# Substitutions in a nanobody against the sulfur carrier protein TusA

## The starting design and its modelled pose

The target was TusA from Gammaproteobacteria, a small protein that carries sulfur, possibly represented here by a single domain.

Target sequence: MCKRADVVVDAKGLRCPEPLMLIRNKMLDMSAGQVIKVVATDPSTSWDFPNFCRFLNHELICQEQDEQEYRYWIRKGG

The binder was a nanobody of 119 residues, numbered sequentially along the chain.

Starting nanobody: QVQLQESGGGLVQAGGSLRLSCAASGITLSRYAAAWYRQTPGKQRERIAIIFRGGFALYVDSVKGRFTISRDDAKNTMYLQMNSLIPEDTAVYYCNLERGSPGREEDFWGRGTQVTVSS

The predicted pose of the binder on its target:
């Protein structure tokens, strides 16, 4: 389902707000339309990342989770 | 019963400062991303600042460097410090708690506070 990303970021072990700061900084160097995959362990990312995407007009394409981690695919908006 | 109450608005001259407060009851602010919006007559309400759990904040370009969002979890209150105000900042300012849960069923909004910046 969620297959490809242009940038992959490891945010495992980071706690709020560090995952947000990391992806914001990485996305500053991305072009519109590019996809970033983020792997995180902090459960707060499951509501923080949707809010982050809405505020900055990014698209949360896909998300997955299991007992150990959360994974997000975000397309940078224009 | 969830309530958000804004305060601190008013009339101020250009170049001046105001600090808005949003006091919450019936809900714990720290469980949400909290945001300030503003609206001028005839325009859609716009998000201008958001603060996430842990203090990470984002701003739209028109207020960056002039406005600061903050939160005091012990007082269950969010703030917006507005400096270097210009007439274009004139609007009704609303606080909002964003739900990130699946199928988001409700936003929590304040009633708004008027800010008027005179030249």
């Amino acid at each position: 389902m969620c297959k490809r990303a242009d940038v992959v970021v490891d945010a495992k072990g980071l706690r709020c707000p560090e995952p947000l700061m990391l992806i914001r900084n990485k996305m500053l160097d991305m072009s519109a339309g590019q996809v970033i995959k983020v792997v995180a362990t902090d459960p707060s990312t499951s509501w923080d990342f949707p809010n982050f995407c809405r505020f900055l007009n990014h698209e949360l394409i896909c998300q997955e989770q299991d007992e150990q981690e959360y994974r997000y695919w975000i397309r940078k908006g224009g | 019963q969830v309530q958000l109450q804004e305060s601190g608005g008013g009339l101020v001259q250009a170049g001046g400062s105001l600090r808005l407060s949003c006091a919450a009851s019936g809900i714990t602010l720290s469980r949400y991303a909290a945001a300030w919006y503003r609206q001028t007559p005839g325009k859609q309400r716009e998000r201008i600042a958001i603060i996430f759990r842990g203090g990470f904040a984002l701003y739209v370009d028109s207020v960056k460097g002039r406005f600061t969002i903050s939160r005091d979890d012990a007082k269950n209150t969010m703030y917006l410090q507005m400096n270097s105000l210009i007439p274009e900042d004139t609007a009704v300012y609303y606080c909002n708690l964003e739900r990130g849960s699946p199928g988001r069923e409700e936003d929590f909004w304040g009633r708004g506070t008027q800010v008027t910046v005179s030249s």

All structures and outcomes described here were computed, not measured; whether any design binds is unknown.

In the starting model, the nanobody sat on a largely helical face of TusA, with CDR2 supplying most of the contact. Binder Phe56 lay against target Pro17, Leu20, Met21 and Arg24. Binder Phe52 met target Leu20, Asp48, Asn51 and Phe52, while binder Leu58 covered target Phe52, Phe55 and Leu56. Binder Ile50 and the framework residues Arg47 and Val60 all packed against target Phe55. Binder Arg47 and Arg104 (CDR3) also lay near target Arg54, which carries the same charge. This design was the first parent.

## F56L/L58T

In silico, the affinity of the F56L/L58T variant declined relative to the parent, which was retained. Both substitutions fell in CDR2. Phe56 had packed on target Pro17, Leu20, Met21 and Arg24, and Leu58 on target Phe52, Phe55 and Leu56. The variant could not be placed with confidence, so its new contacts are unknown. A plausible reason is the loss of nonpolar bulk, although the two effects cannot be separated.

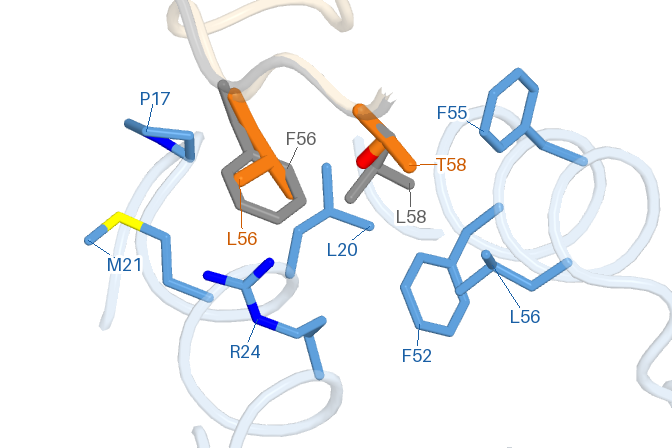
F56L and L58T laid onto the earlier design's pose, with target Pro17, Leu20, Met21, Arg24, Phe52, Phe55 and Leu56; old side chains are gray, new ones orange and target residues blue. In every panel, a dashed line is a polar contact in that particular model; only those that persist from model to model count as bonds in the text.

## R31D/A33I

Against the target, the R31D/A33I variant was predicted to perform better than the parent, and it became the new parent. Both positions lie in CDR1. Residue 31 had no lasting contact with TusA as either arginine or aspartate. At position 33, alanine had only grazed target Asn51, whereas isoleucine packed on target Trp47 and Asn51. The larger nonpolar side chain probably helped, but R31D was not tested separately.

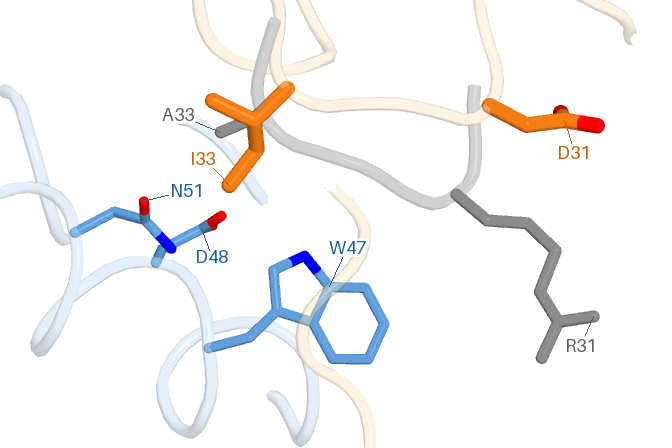
R31D and A33I, with target Trp47, Asp48 and Asn51.

## I50R/G54H/F56D/Y59M

For binding to the target, I50R/G54H/F56D/Y59M was predicted to be strongly detrimental, and the parent was kept. All four substitutions were in CDR2. In the parent, Ile50 packed on target Phe55 and Phe56 on target Pro17, Leu20, Met21 and Arg24; Gly54 and Tyr59 made only slight contact with target Pro17 and Phe55, respectively. No reliable pose emerged for the variant. Placing charge at two nonpolar contact positions is a likely cause, though the individual contributions remain unresolved.

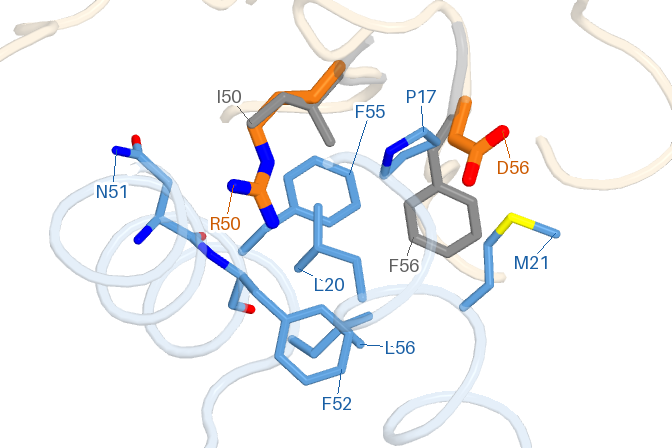
I50R and F56D laid onto the earlier design's pose, with target Pro17, Leu20, Met21, Asn51, Phe52, Phe55 and Leu56.

## G100R

In silico, the affinity of the G100R variant was on par with that of the parent, which remained in place. Gly100, in CDR3, had only brushed target Trp47; arginine packed against the same residue. The extra contact brought no predicted gain, and the contacts alone do not explain why.

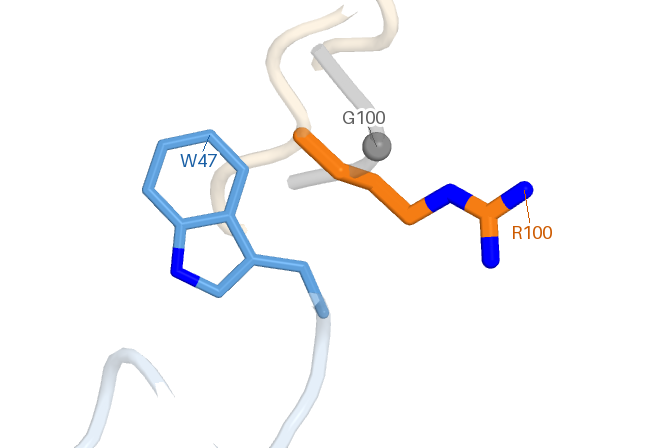
G100R, with target Trp47.

## I50R/F52L/F56Y/Y59I

Against the target, the I50R/F52L/F56Y/Y59I variant was predicted to perform far worse than the parent, which was retained. These CDR2 substitutions affected Ile50 on target Phe55, Phe52 on target Leu20, Asp48, Asn51 and Phe52, and Phe56 on target Pro17, Leu20, Met21 and Arg24. Tyr59 had made only light contact with target Phe55. The variant's binding pose was uncertain. Charge at position 50 and the loss of an aromatic ring at position 52 may both have contributed, but the combination does not assign blame.

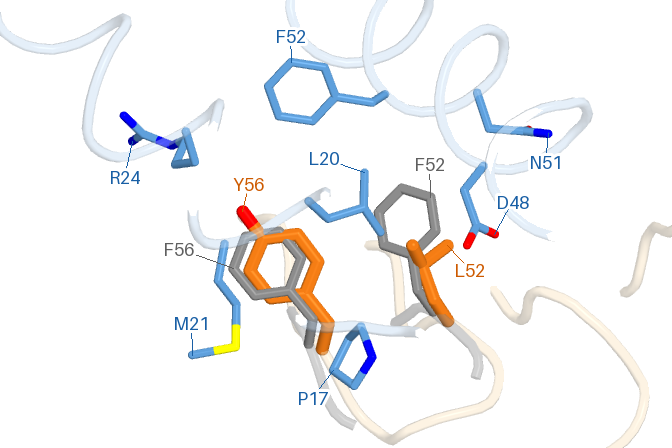
F52L and F56Y laid onto the earlier design's pose, with target Pro17, Leu20, Met21, Arg24, Asp48, Asn51 and Phe52.

## R53I/F56Q/L58Y/Y59N

For binding to the target, R53I/F56Q/L58Y/Y59N was predicted to be strongly detrimental, so the parent stood. In this CDR2 set, Arg53 had hydrogen-bonded to target Ser44 and packed on target Trp47. Phe56 had covered target Pro17, Leu20, Met21 and Arg24; Leu58 had covered target Arg24, Phe52, Phe55 and Leu56; and Tyr59 had lightly touched target Phe55. The model gave no dependable replacement contacts. Isoleucine cannot supply arginine's side-chain hydrogen bond, and glutamine is a polar substitute for phenylalanine; either change could have contributed.

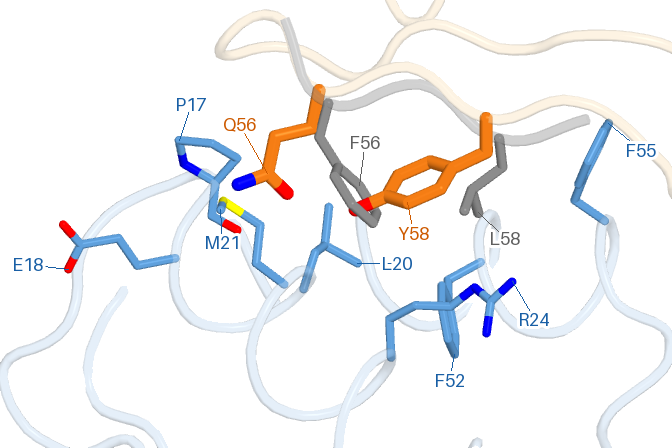
F56Q and L58Y laid onto the earlier design's pose, with target Pro17, Glu18, Leu20, Met21, Arg24, Phe52 and Phe55.

## F52L/G54Y

In silico, the affinity of the F52L/G54Y variant fell far below that of the parent, which was kept. Phe52 had packed on target Leu20, Asp48, Asn51 and Phe52, while Gly54, also in CDR2, had grazed target Pro17. The new arrangement could not be modelled confidently. The lost ring at position 52 and the added bulk at position 54 are both possible causes.

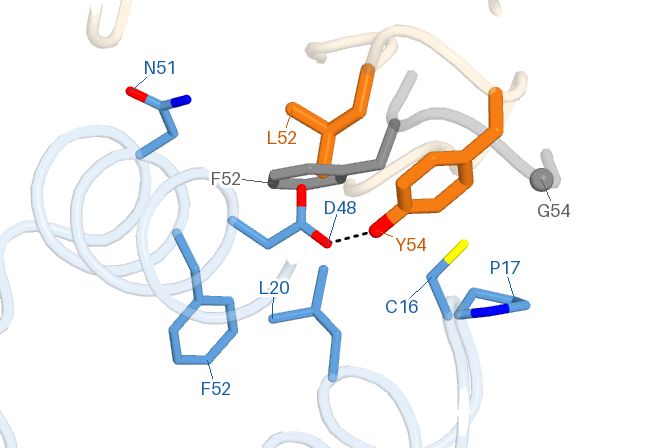
F52L and G54Y, with target Cys16, Pro17, Leu20, Asp48, Asn51 and Phe52.

## S101Q

Against the target, the S101Q variant was predicted to perform on par with the parent, which stayed unchanged. Serine and glutamine at this CDR3 position each made only marginal contact with target Trp47. The similar outcome is consistent with a polar-for-polar exchange at the edge of the interface.

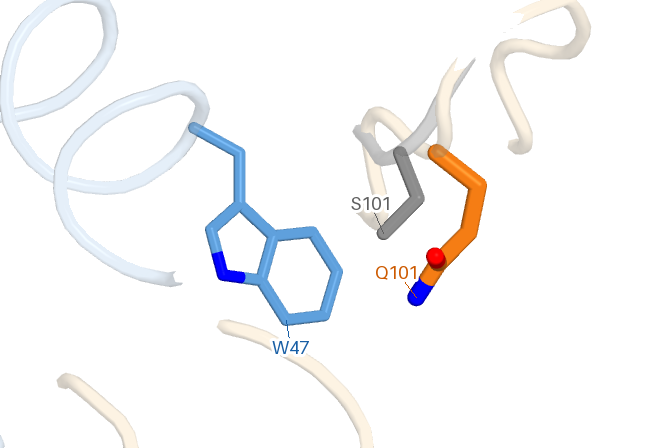
S101Q, with target Trp47.

## F56H

For binding to the target, F56H was predicted to be strongly detrimental, and the parent was retained. This single substitution isolated the CDR2 position that packed on target Pro17, Leu20, Met21 and Arg24. Histidine yielded no trustworthy pose. Although it is also aromatic, it is more polar than phenylalanine, which probably suits this largely nonpolar surface less well.

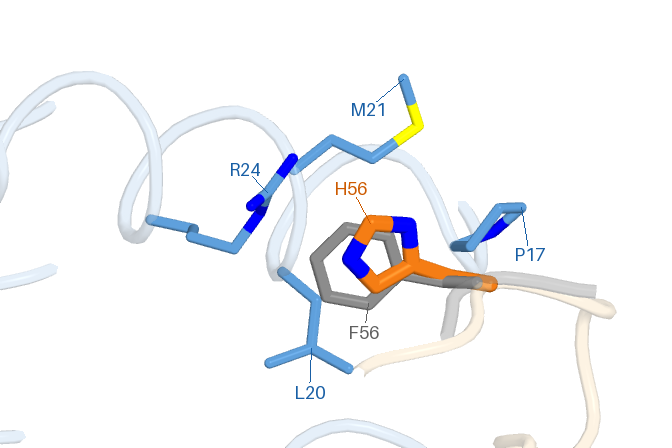
F56H, with target Pro17, Leu20, Met21 and Arg24.

## E98L

In silico, the affinity of the E98L variant improved over the parent, and leucine was carried forward. Glu98, in CDR3, had formed a salt bridge with target Arg54. Leu98 gave this up and made only faint contact with target Trp47 and Asn51. The lost salt bridge would not by itself predict a gain; one possible explanation is that a nonpolar side chain avoids the cost of partly burying a charge.

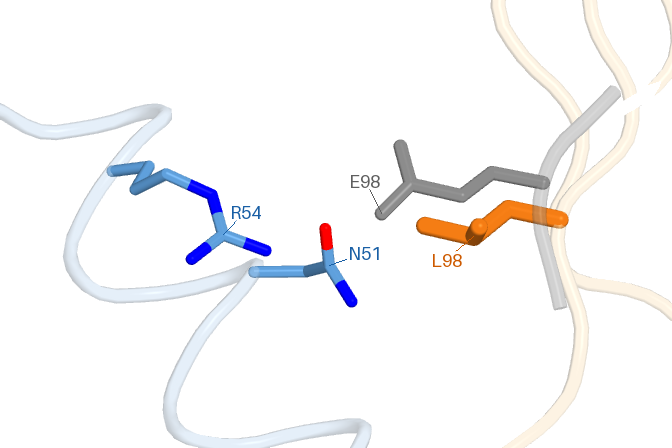
E98L, with target Asn51 and Arg54.

## I50M/L98F

Against the target, the I50M/L98F variant was predicted to perform far worse than the parent, which was kept. Met50 retained Ile50's contact with target Phe55 and added target Asn51. In CDR3, Phe98 packed on target Asn51, whereas Leu98 had only skimmed target Trp47 and Asn51. Binder Phe56 also gained contact with target Phe52. These contacts do not account for the decline.

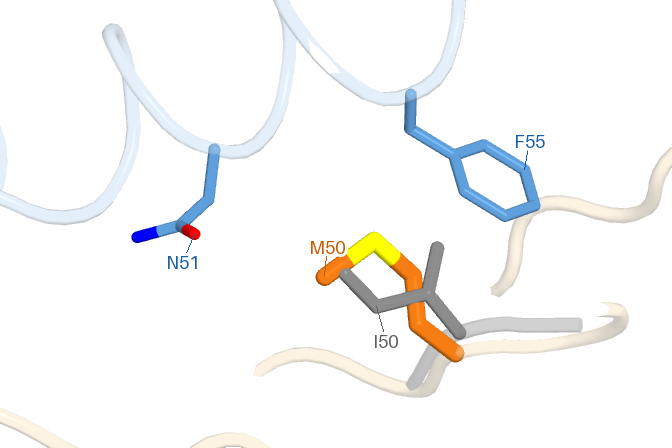
I50M, with target Asn51 and Phe55.

## Y32F

For binding to the target, Y32F was predicted to be neutral, and the parent was left unchanged. Tyr32, in CDR1, had touched target Trp47 only lightly; Phe32 had no lasting contact. Losing so minor a contact, along with one hydroxyl group, appeared to matter little.

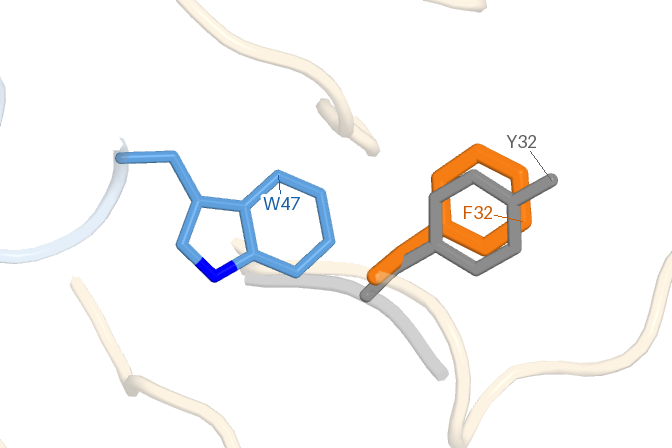
Y32F, with target Trp47.

## R53T

In silico, the affinity of the R53T variant dropped far below that of the parent, which was retained. Arg53, in CDR2, had packed on target Trp47. Thr53 instead made slight contact with target Cys16, and binder Arg99 also lost its packing on Trp47. The shorter, uncharged side chain probably could not replace arginine's reach.

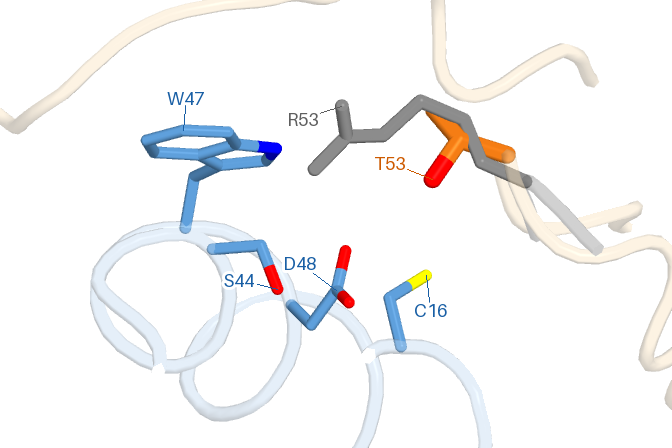
R53T, with target Cys16, Ser44, Trp47 and Asp48.

## L29S/Y32F/G100R/E106L

Against the target, the L29S/Y32F/G100R/E106L variant was predicted to perform better than the parent, and all four substitutions were carried forward. In CDR1, residue 29 lacked steady target contact before and after, while Phe32 lost Tyr32's light touch on target Trp47. In CDR3, Arg100 packed on Trp47 where Gly100 had only grazed it, and residue 106 made no steady contact in either form. Elsewhere, binder Arg53 gained a hydrogen bond to target Ser44 and binder Glu105 one to target Asn51, while Arg99 lost its contact with Trp47. The new polar contacts may have helped, but the gain cannot be assigned to any one substitution; Y32F and G100R had each been neutral alone in earlier parents.

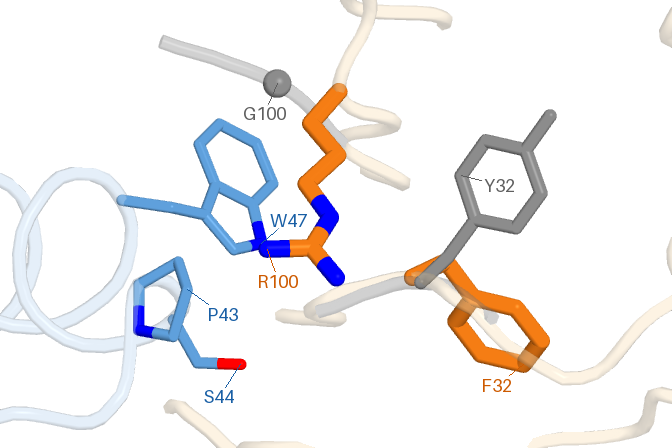
Y32F and G100R, with target Pro43, Ser44 and Trp47.

## I50L

For binding to the target, I50L was predicted to be detrimental, so the parent was kept. Both side chains packed on target Phe55, and binder Phe56 even gained contact with target Phe52. The contacts do not explain the loss, although isoleucine and leucine differ in shape, and that may matter here.

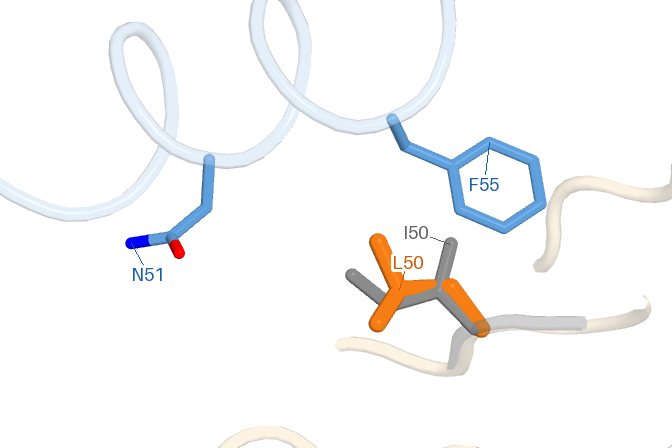
I50L, with target Asn51 and Phe55.

## I50F/G54W

In silico, the affinity of the I50F/G54W variant declined sharply relative to the parent, which was retained. Phe50 packed on target Asn51 and Phe55, and Trp54 reached target Cys16, Pro17, Leu20, Met21 and Asp48, where Gly54 had only grazed Pro17. In exchange, binder Phe52 lost target Asn51, Arg53 its hydrogen bond to target Ser44, and Phe56 target Pro17. The added bulk probably disturbed neighbouring CDR2 contacts.

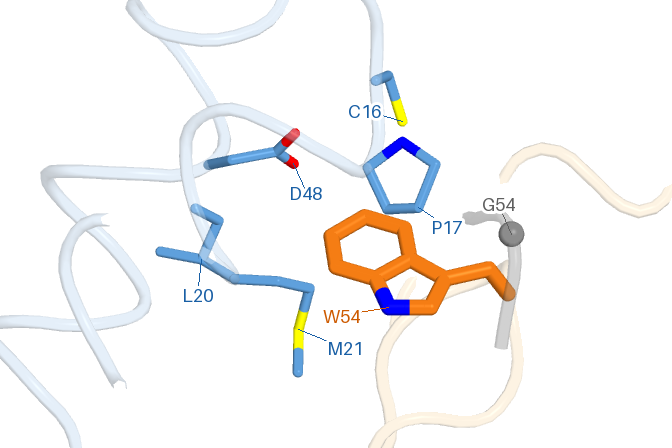
G54W, with target Cys16, Pro17, Leu20, Met21 and Asp48.

## E105V

Against the target, the E105V variant was predicted to perform worse than the parent, which stayed in place. Glu105, in CDR3, had hydrogen-bonded to target Asn51 and formed a salt bridge with target Arg54. Val105 packed on target Trp47 instead. Valine can make neither polar interaction, which probably explains the decline.

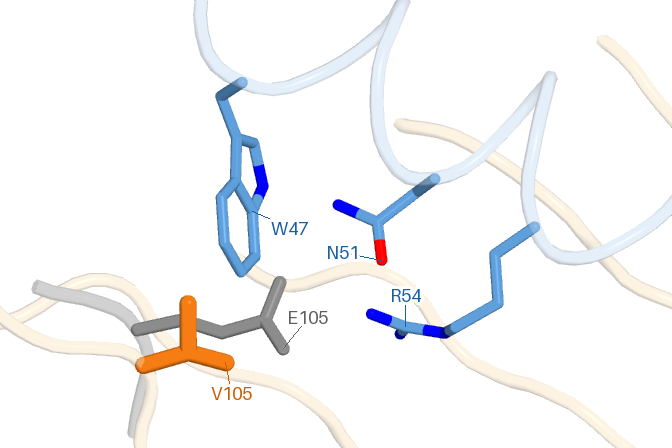
E105V, with target Trp47, Asn51 and Arg54.

## R53G/R100Y

For binding to the target, R53G/R100Y was predicted to be detrimental, and the parent was kept. Arg53 had packed on target Cys16 and hydrogen-bonded to target Ser44; Gly53 only grazed Cys16 and Pro17. In CDR3, Tyr100 preserved Arg100's packing on target Trp47. Hydrogen bonds from binder Arg47 to target Asn57 and from Glu105 to target Asn51 also disappeared. Losing the Arg53 side chain is a likely contributor, but the pair was not separated.

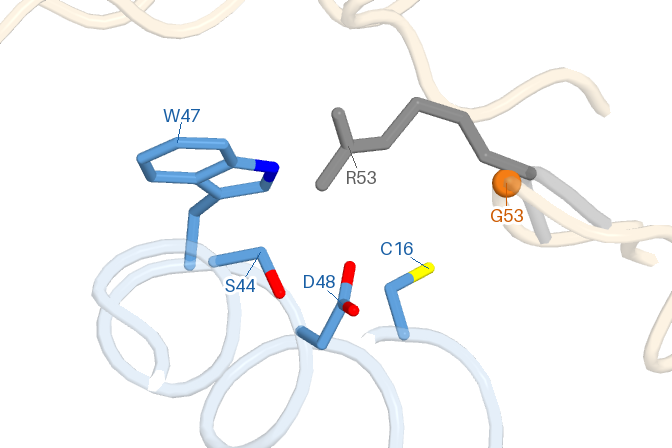
R53G, with target Cys16, Ser44, Trp47 and Asp48.

## The final design

The best design overall was the L29S/Y32F/G100R/E106L variant, which also carried R31D, A33I and E98L. It was predicted to bind far better than the starting nanobody, through a confidently modelled interface.

Final nanobody: QVQLQESGGGLVQAGGSLRLSCAASGITSSDFIAAWYRQTPGKQRERIAIIFRGGFALYVDSVKGRFTISRDDAKNTMYLQMNSLIPEDTAVYYCNLLRRSPGRELDFWGRGTQVTVSS

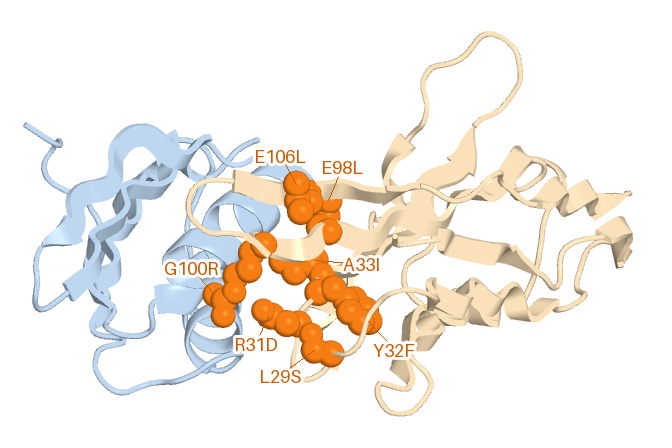
The whole final complex, with the target in pale blue, the binder in pale orange, and side chains that differ from the start shown as orange spheres.

## What this target wants from a binder

The predictions favor a nonpolar CDR2 core set against the helical face of TusA. At position 56, phenylalanine is the best supported choice: histidine alone was strongly unfavorable, and every combination replacing Phe56 also declined. Phenylalanine at 52 and leucine at 58 appear valuable, although their replacements were tested only in combinations. Position 50 favors isoleucine over leucine, even where contact with target Phe55 persists; arginine, methionine and phenylalanine appeared only in unfavorable combinations. Glycine at 54 also seems prudent, since larger residues there always accompanied losses, but none was tested alone.

Around this core, the predictions favor specific polar side chains. Arginine at 53 can reach target Ser44, Trp47 or Cys16, and threonine alone was a poor substitute. Glutamate at 105 can engage target Asn51 and Arg54, and valine was less favorable. Yet replacing Glu98 with leucine was predicted to help despite breaking a salt bridge with Arg54, so a charge pair is not automatically worth keeping.

Near target Trp47, isoleucine at 33 is a promising nonpolar contact, though it was tested only with R31D. Positions 32, 100 and 101 tolerated the single changes tried. The broader caution is that added contact does not guarantee a better prediction: new bulk is best judged by whether the established CDR2 contacts and their polar neighbours survive.